Reading a nanobody interface on TilS

The surface this nanobody covers on tRNA lysidine(34) synthetase TilS, from Vibrio, combines helices, strands and adjoining loops, with aromatic, aliphatic and charged side chains. Nothing here has been tested at the bench: structures and binding effects alike are model predictions.

The target sequence, possibly a single domain of the enzyme, is: RAIQTDTALLLPEQLGELTLSTNSEQATIAMPPHPELLRVTFNPEGLSAHPTTRNHSRKLKKLFQEYNVPSWLRRQIPILMYQDQVVAVGDLFVDQAFSGQDCELIWRKSL

The starting nanobody is: DVQLQESGGGSVQAGGSLTLSCTASGLDARYTITGWYRQAPGKERELIATILRRGVPFYKDSVQGRFIITRDNTGDNTKSTVTLQMNRLKPEDTAVYYCNTLNVLTLENTWGQGTRVTVSS

Backbone model:
Amino acid sequence: RAIQTDTALLLPEQLGELTLSTNSEQATIAMPPHPELLRVTFNPEGLSAHPTTRNHSRKLKKLFQEYNVPSWLRRQIPILMYQDQVVAVGDLFVDQAFSGQDCELIWRKSL
Amino acid sequence: DVQLQESGGGSVQAGGSLTLSCTASGLDARYTITGWYRQAPGKERELIATILRRGVPFYKDSVQGRFIITRDNTGDNTKSTVTLQMNRLKPEDTAVYYCNTLNVLTLENTWGQGTRVTVSS
């Protein structure tokens, strides 16, 4: 699913909405050179990331374990992608390669 | 240091309700994930409900539609109260229930001491 800055993206299956906010005092993401290539996926299979709080890149399966995300929850967490690279995973972490002060990924879900 | 206070356990007949409470202090609620786990006799501890750092709730299928997790943080984000409303309880819900907090910046976990819930048929 394509995502645009400062516009809410409605997620499927009552997972709420995502906003890539450029007006956040808590900005954590550097905007990539071609933001029109940003996509959202829920499929973590085969993906790796390097959270800013870790020393090494790891498979998302392993990272989910470290963030207390069991198998039944993993496919409900939106993943911000830039081409084939992970930018951010839900509200859990930002990949070090995309760390910056340009925007914040905000995930809101009604109960 | 994170400190947790759990309450609300006990015994109830099948079909009844209980509310568990977990109050956490000494944390930054903006970066905290809270989960309720349970451990039935002879079983592994399992996450059954979690509320992510911005308040997004999720439930394991076995409790979906019956349990409700909610969170209320103080305005300065130094205290967080997370409740688990358990409705239409079944004997298979009998377990020790544990509150857990995870700081997503440090990956430090804090666990409650556990609260026994017994559901009689």

Numbering runs sequentially along each chain, without an antibody scheme. Changes are always in the binder, and each mutant is built from and compared with the best design so far, the incumbent.

The first mutant has lysine in place of Arg54 and isoleucine in place of Val104. Arg54, in CDR2, forms a salt bridge with target Glu104, rests on Ile106 and hydrogen-bonds through its backbone to Asp91; Val104, in CDR3, lies against target Tyr67. Engineered into the incumbent, the pair loosens predicted binding. Lys54 keeps the salt bridge and hydrogen bond but leaves Ile106 for Asp91, while Ile104 still meets Tyr67. Either change could be responsible.

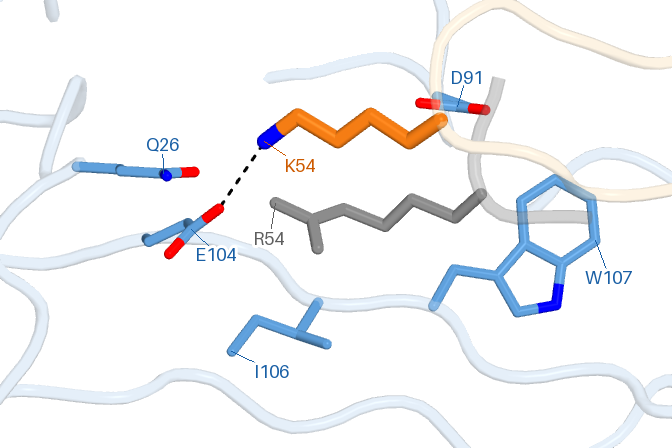
Lysine in place of Arg54 near target Asp91, Glu104 and Ile106, with the old side chain gray, the new one orange and target residues blue. Only one of the repeated predictions is pictured each time, with dashes for its possible hydrogen bonds; some don't hold up in repeat predictions, and the text doesn't count them.

Next come leucine in place of Arg54 and isoleucine in place of Pro57, a CDR2 residue that touches target Leu111 and makes a backbone hydrogen bond to Lys109. Here is what they do: they raise predicted affinity, and this mutant becomes the incumbent. Both backbone bonds survive and Leu54 leans on Asp91, but the salt bridge and the Ile106 and Leu111 contacts disappear. The contacts do not explain the gain.

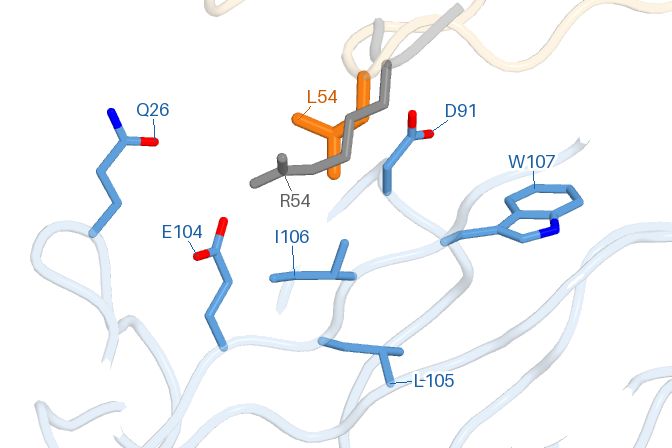
Leucine in place of Arg54 near target Asp91, Glu104 and Ile106.

Now take tryptophan in place of Val104, which lies on target Tyr67, and tyrosine in place of Leu105, which grazes target Thr53. What this does to modelled binding is weaken it sharply. Trp104 reaches target Thr53, Tyr67, Leu92 and Phe93, and both new residues make hydrogen bonds. However, binder Leu52 loses Trp107 and binder Arg53 loses its backbone bond to Asp91, so the added bulk may displace CDR2.

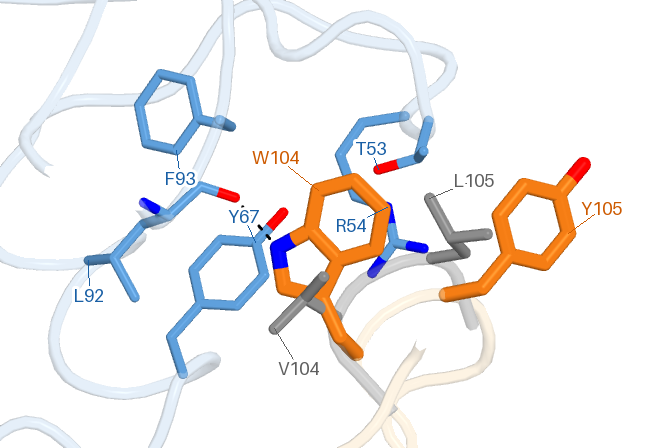
Tryptophan in place of Val104 and tyrosine in place of Leu105, with target Thr53, Tyr67, Leu92 and Phe93.

Leu102, in CDR3, nestles against target Tyr67 and Asn68. Introduced alone, tyrosine in place of Leu102 greatly loosens predicted binding. No reliable complex emerges, so the reason is a guess: the site may suit a compact nonpolar side chain better than a large, polar-tipped ring.

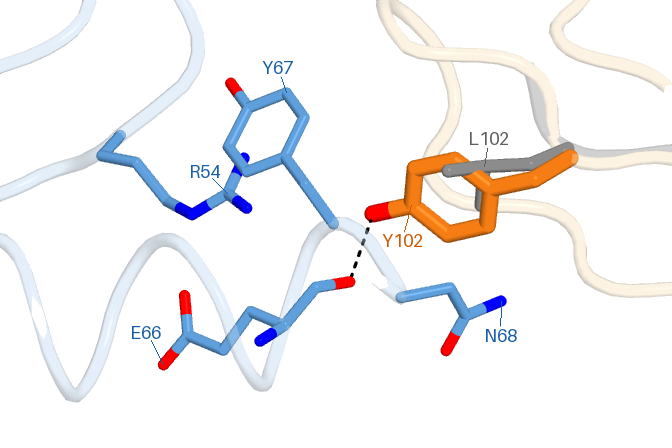
Tyrosine in place of Leu102 beside target Tyr67 and Asn68.

The next mutant carries proline in place of Leu54, which holds target Asp91, and serine in place of Thr106, which brushes the target's Arg54. Together they lower computed affinity steeply, leaving no trustworthy pose. Proline lacks a backbone NH and restricts loop shape, which could disrupt the Asp91 bond, though the serine is not cleared.

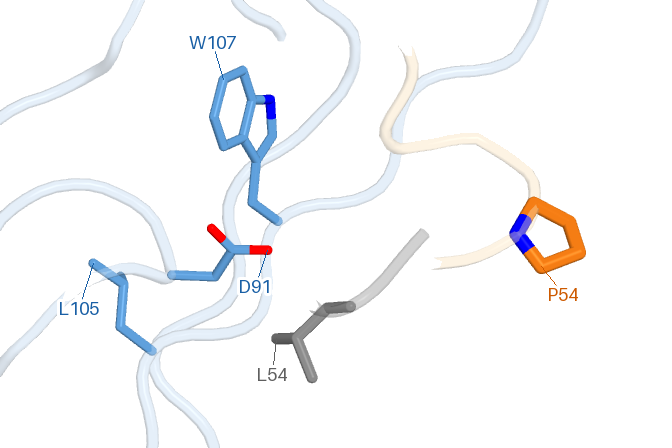
Proline in place of Leu54 near target Asp91 and Trp107, overlaid on the earlier design's pose.

Arginine in place of Leu54, the Asp91 contact, now accompanies isoleucine in place of Phe58, which sits among target Leu15, Leu73, Gln76, Trp107 and Lys109. Their predicted effect is to strengthen binding, giving a new incumbent. Arg54 exchanges the Asp91 bond for the Glu104 salt bridge and lies along Ile106, Trp107 and the like-charged Arg108. Ile58 trades Lys109 for Trp72, and binder Val56 and Ile57 also release Lys109. The smaller hydrophobe may let CDR2 settle differently, but neither change is tested alone.

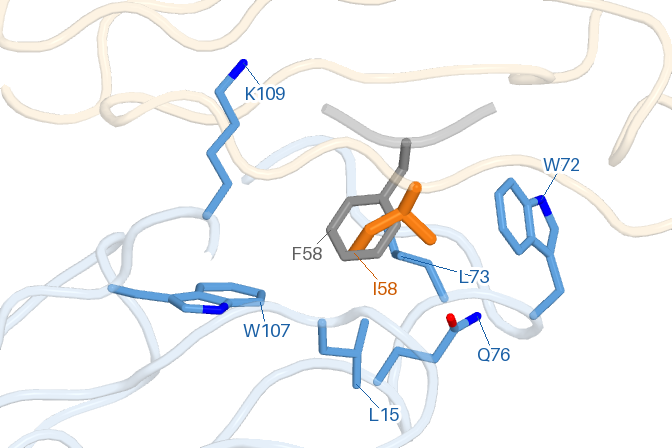
Isoleucine in place of Phe58 among target Leu15, Trp72, Leu73, Gln76 and Trp107.

Binder Tyr59 only skims target Trp72. Built into the incumbent, phenylalanine in place of Tyr59 roughly preserves predicted binding and is not kept. The ring remains at the margin, where its hydroxyl apparently contributes little.

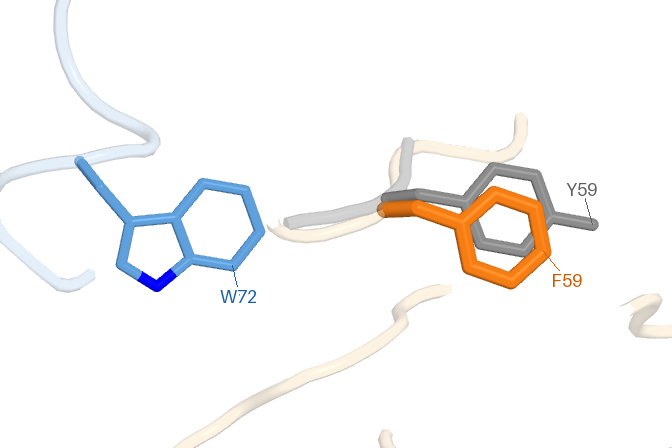
Phenylalanine in place of Tyr59 beside target Trp72.

Consider tyrosine in place of Leu52, which presses on target Trp107, with aspartate in place of Gly55, which scarcely reaches Lys109. These cut modelled affinity severely, and no binding mode is predicted with confidence. The hydroxyl may be hard to accommodate, or the loop may need glycine's flexibility.

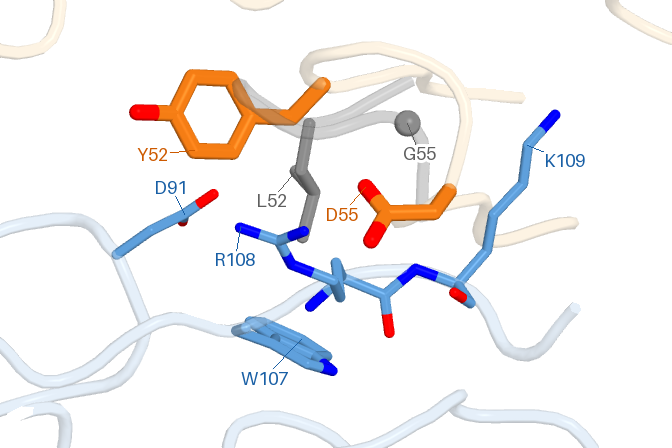
Tyrosine in place of Leu52 and aspartate in place of Gly55 near target Asp91, Trp107 and Lys109, overlaid on the earlier design's pose.

Another mutant puts aspartate in place of Leu102, the contact with target Tyr67 and Asn68. What it does to predicted binding is weaken it drastically, again without a dependable pose. Aspartate is close to leucine in shape, but its charge is costly to shield from water, especially near target Glu66. Both substitutions here suggest a need for modest nonpolar bulk.

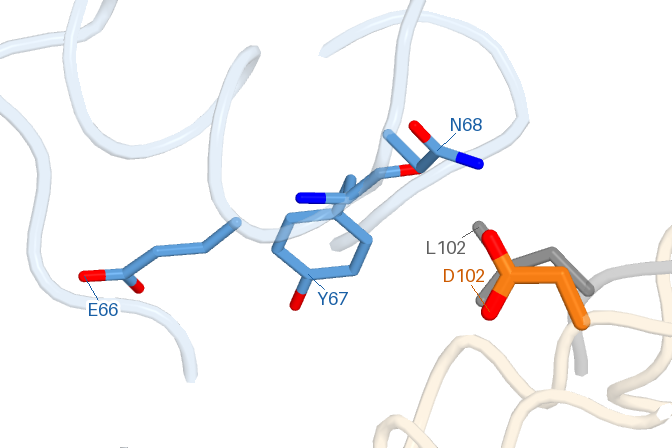
Aspartate in place of Leu102 near target Glu66, Tyr67 and Asn68.

Val56, in CDR2, rests on target Trp107 and Arg108. Placed in the incumbent, tyrosine in place of Val56 loosens computed binding. The ring adds Lys109 and Leu15, hydrogen-bonding to the latter's backbone, while binder Ile58 loses Leu15 and Trp107. The tyrosine seems to gain at its neighbor's expense.

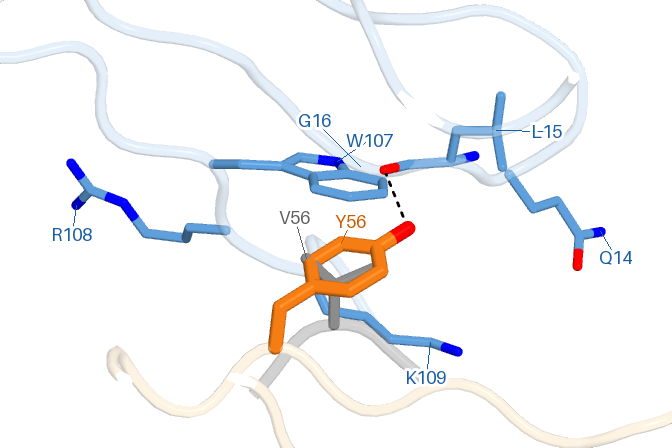
Tyrosine in place of Val56 with target Leu15, Trp107, Arg108 and Lys109.

Ile58 occupies the patch formed by target Leu15, Trp72, Leu73, Gln76 and Trp107. Here is what threonine in place of Ile58 does: it lowers predicted affinity a great deal. Of those contacts, only Leu73 remains. Threonine is branched like isoleucine, but is probably too short and polar for this largely greasy site.

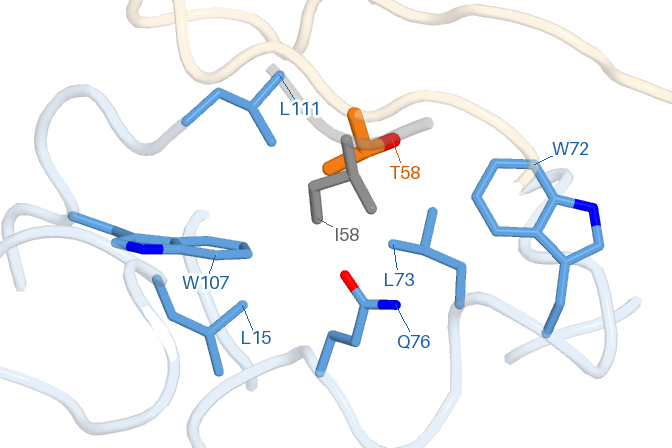
Threonine in place of Ile58 among target Leu15, Trp72, Leu73 and Trp107.

Then comes phenylalanine in place of Leu52, whose partner is target Trp107. What it does to modelled binding is strengthen it, and it joins the incumbent. Phe52 keeps Trp107 and extends to Ile77 and Asp91, plausibly filling space that leucine leaves empty. The earlier tyrosine mutant may therefore have suffered from its hydroxyl or its accompanying aspartate rather than from ring size.

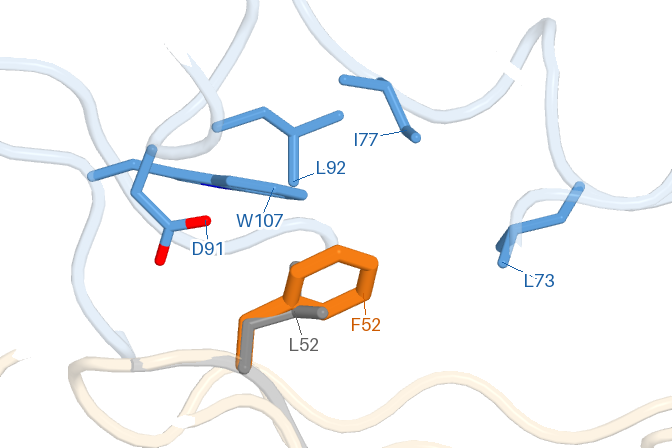
Phenylalanine in place of Leu52 with target Ile77, Asp91 and Trp107.

The next changes are phenylalanine in place of Ile33, a CDR1 residue just reaching target Asp91 and Leu92, and proline in place of Leu105, on the fringe by Thr53. Added to the incumbent, they loosen predicted binding. Phe33 presses on Asp91 and Leu92, and Pro105 stays peripheral. Binder Arg53 gives up its bond to the Asp91 backbone and pairs with Glu104, possibly a poor trade, although proline could also strain CDR3.

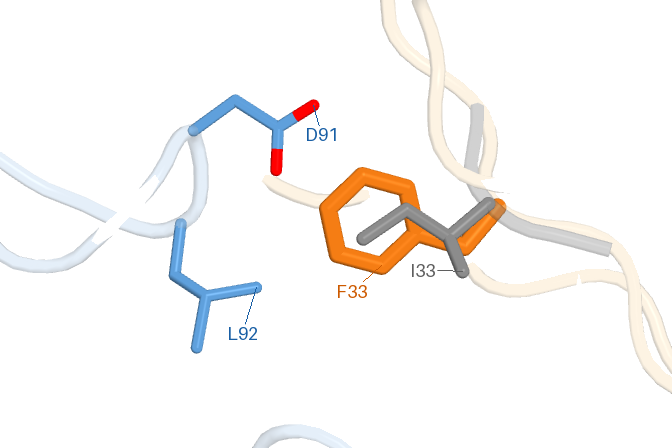
Phenylalanine in place of Ile33 beside target Asp91 and Leu92.

Methionine in place of Arg30, which glances off target Gln26, is paired with serine in place of Asn100, which hydrogen-bonds to target Asn68. They leave computed affinity about unchanged, and the incumbent stays. Neither new residue holds a lasting contact, and binder Leu102 loses Asn68. The Asn100 bond appears dispensable, perhaps because water can replace it.

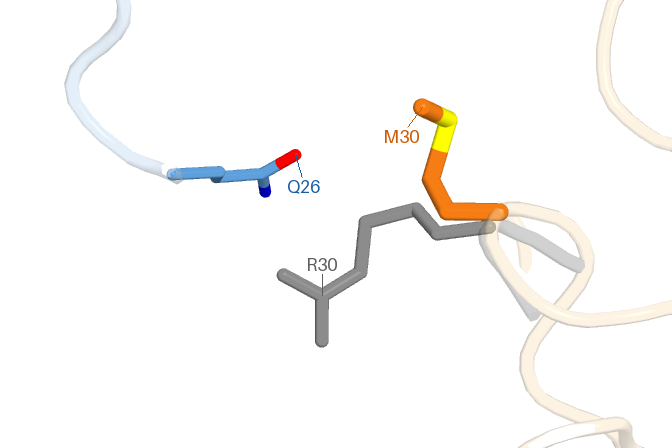
Methionine in place of Arg30 near target Gln26.

Now try arginine in place of Phe52, which contacts target Ile77, Asp91 and Trp107, and histidine in place of Arg54, which meets Glu104, Ile106 and Arg108. The predicted result is much weaker binding, with no credible pose. Arginine would bring charge into a partly nonpolar site, and histidine is a poor salt-bridge substitute; either might contribute.

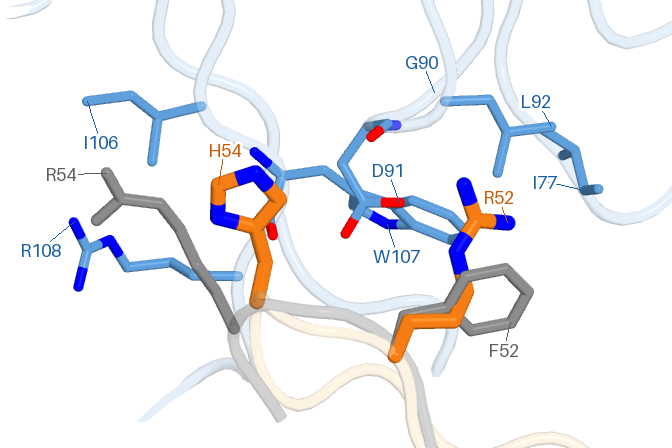
Arginine in place of Phe52 and histidine in place of Arg54 near target Ile77, Asp91 and Trp107, overlaid on the earlier design's pose.

Binder Leu105 makes only passing contact with target Thr53. Engineered in, lysine in place of Leu105 essentially preserves modelled binding and is not adopted. Lysine is equally peripheral, so its charge can presumably stay in water.

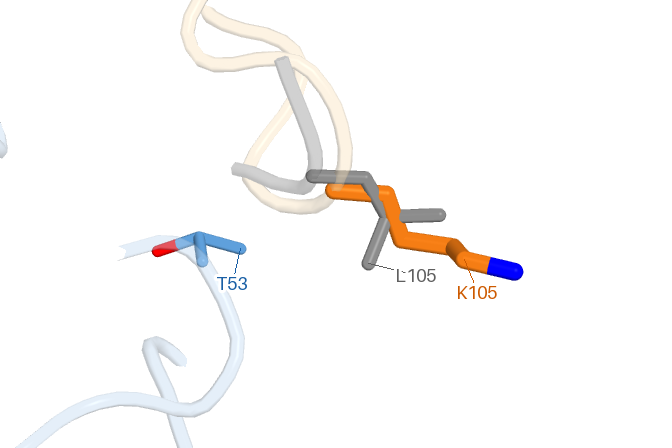
Lysine in place of Leu105 beside target Thr53.

Another pairing is isoleucine in place of Phe52, set against target Ile77, Asp91 and Trp107, and threonine in place of Arg53, which grips Asp91 through packing and backbone hydrogen bonds. This lowers predicted affinity substantially. Ile52 retains only Trp107, Thr53 bonds to Asp91 differently, and binder Val104 loses Tyr67. The smaller side chains probably anchor CDR2 less well, though their effects cannot be separated.

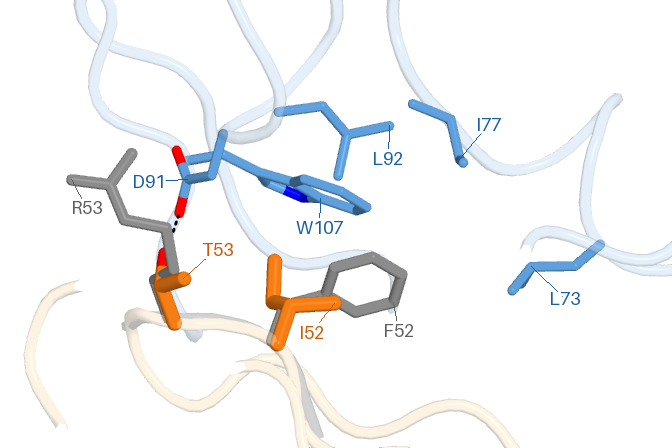
Isoleucine in place of Phe52 and threonine in place of Arg53, with target Ile77, Asp91 and Trp107.

The best design overall carries Phe52, Ile57 and Ile58, with Arg54 restored. It has a confidently modelled interface and is predicted to bind far better than the start.

Its sequence is: DVQLQESGGGSVQAGGSLTLSCTASGLDARYTITGWYRQAPGKERELIATIFRRGVIIYKDSVQGRFIITRDNTGDNTKSTVTLQMNRLKPEDTAVYYCNTLNVLTLENTWGQGTRVTVSS

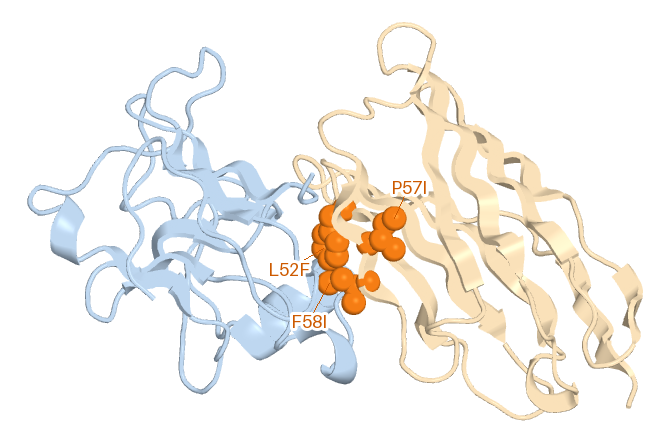
The final complex, with the target pale blue, the binder pale orange and side chains that differ from the start as orange spheres.

The predictions favor a CDR2 that surrounds target Trp107 with nonpolar side chains: phenylalanine at binder position 52, compact valine at 56 and a hydrophobe such as isoleucine at 58. Binder Arg53 holds Asp91, and Arg54 pairs with Glu104, although that salt bridge appears optional. At target Tyr67 they favor leucine at binder position 102, flanked by Val104 and Leu107, while framework Leu47 and Lys60 cover target Trp72. Binder positions 30, 59, 100 and 105 show some tolerance. The predictions argue against threonine at 58, charge or tyrosine at 102, and added bulk that wins contacts by dislodging established ones.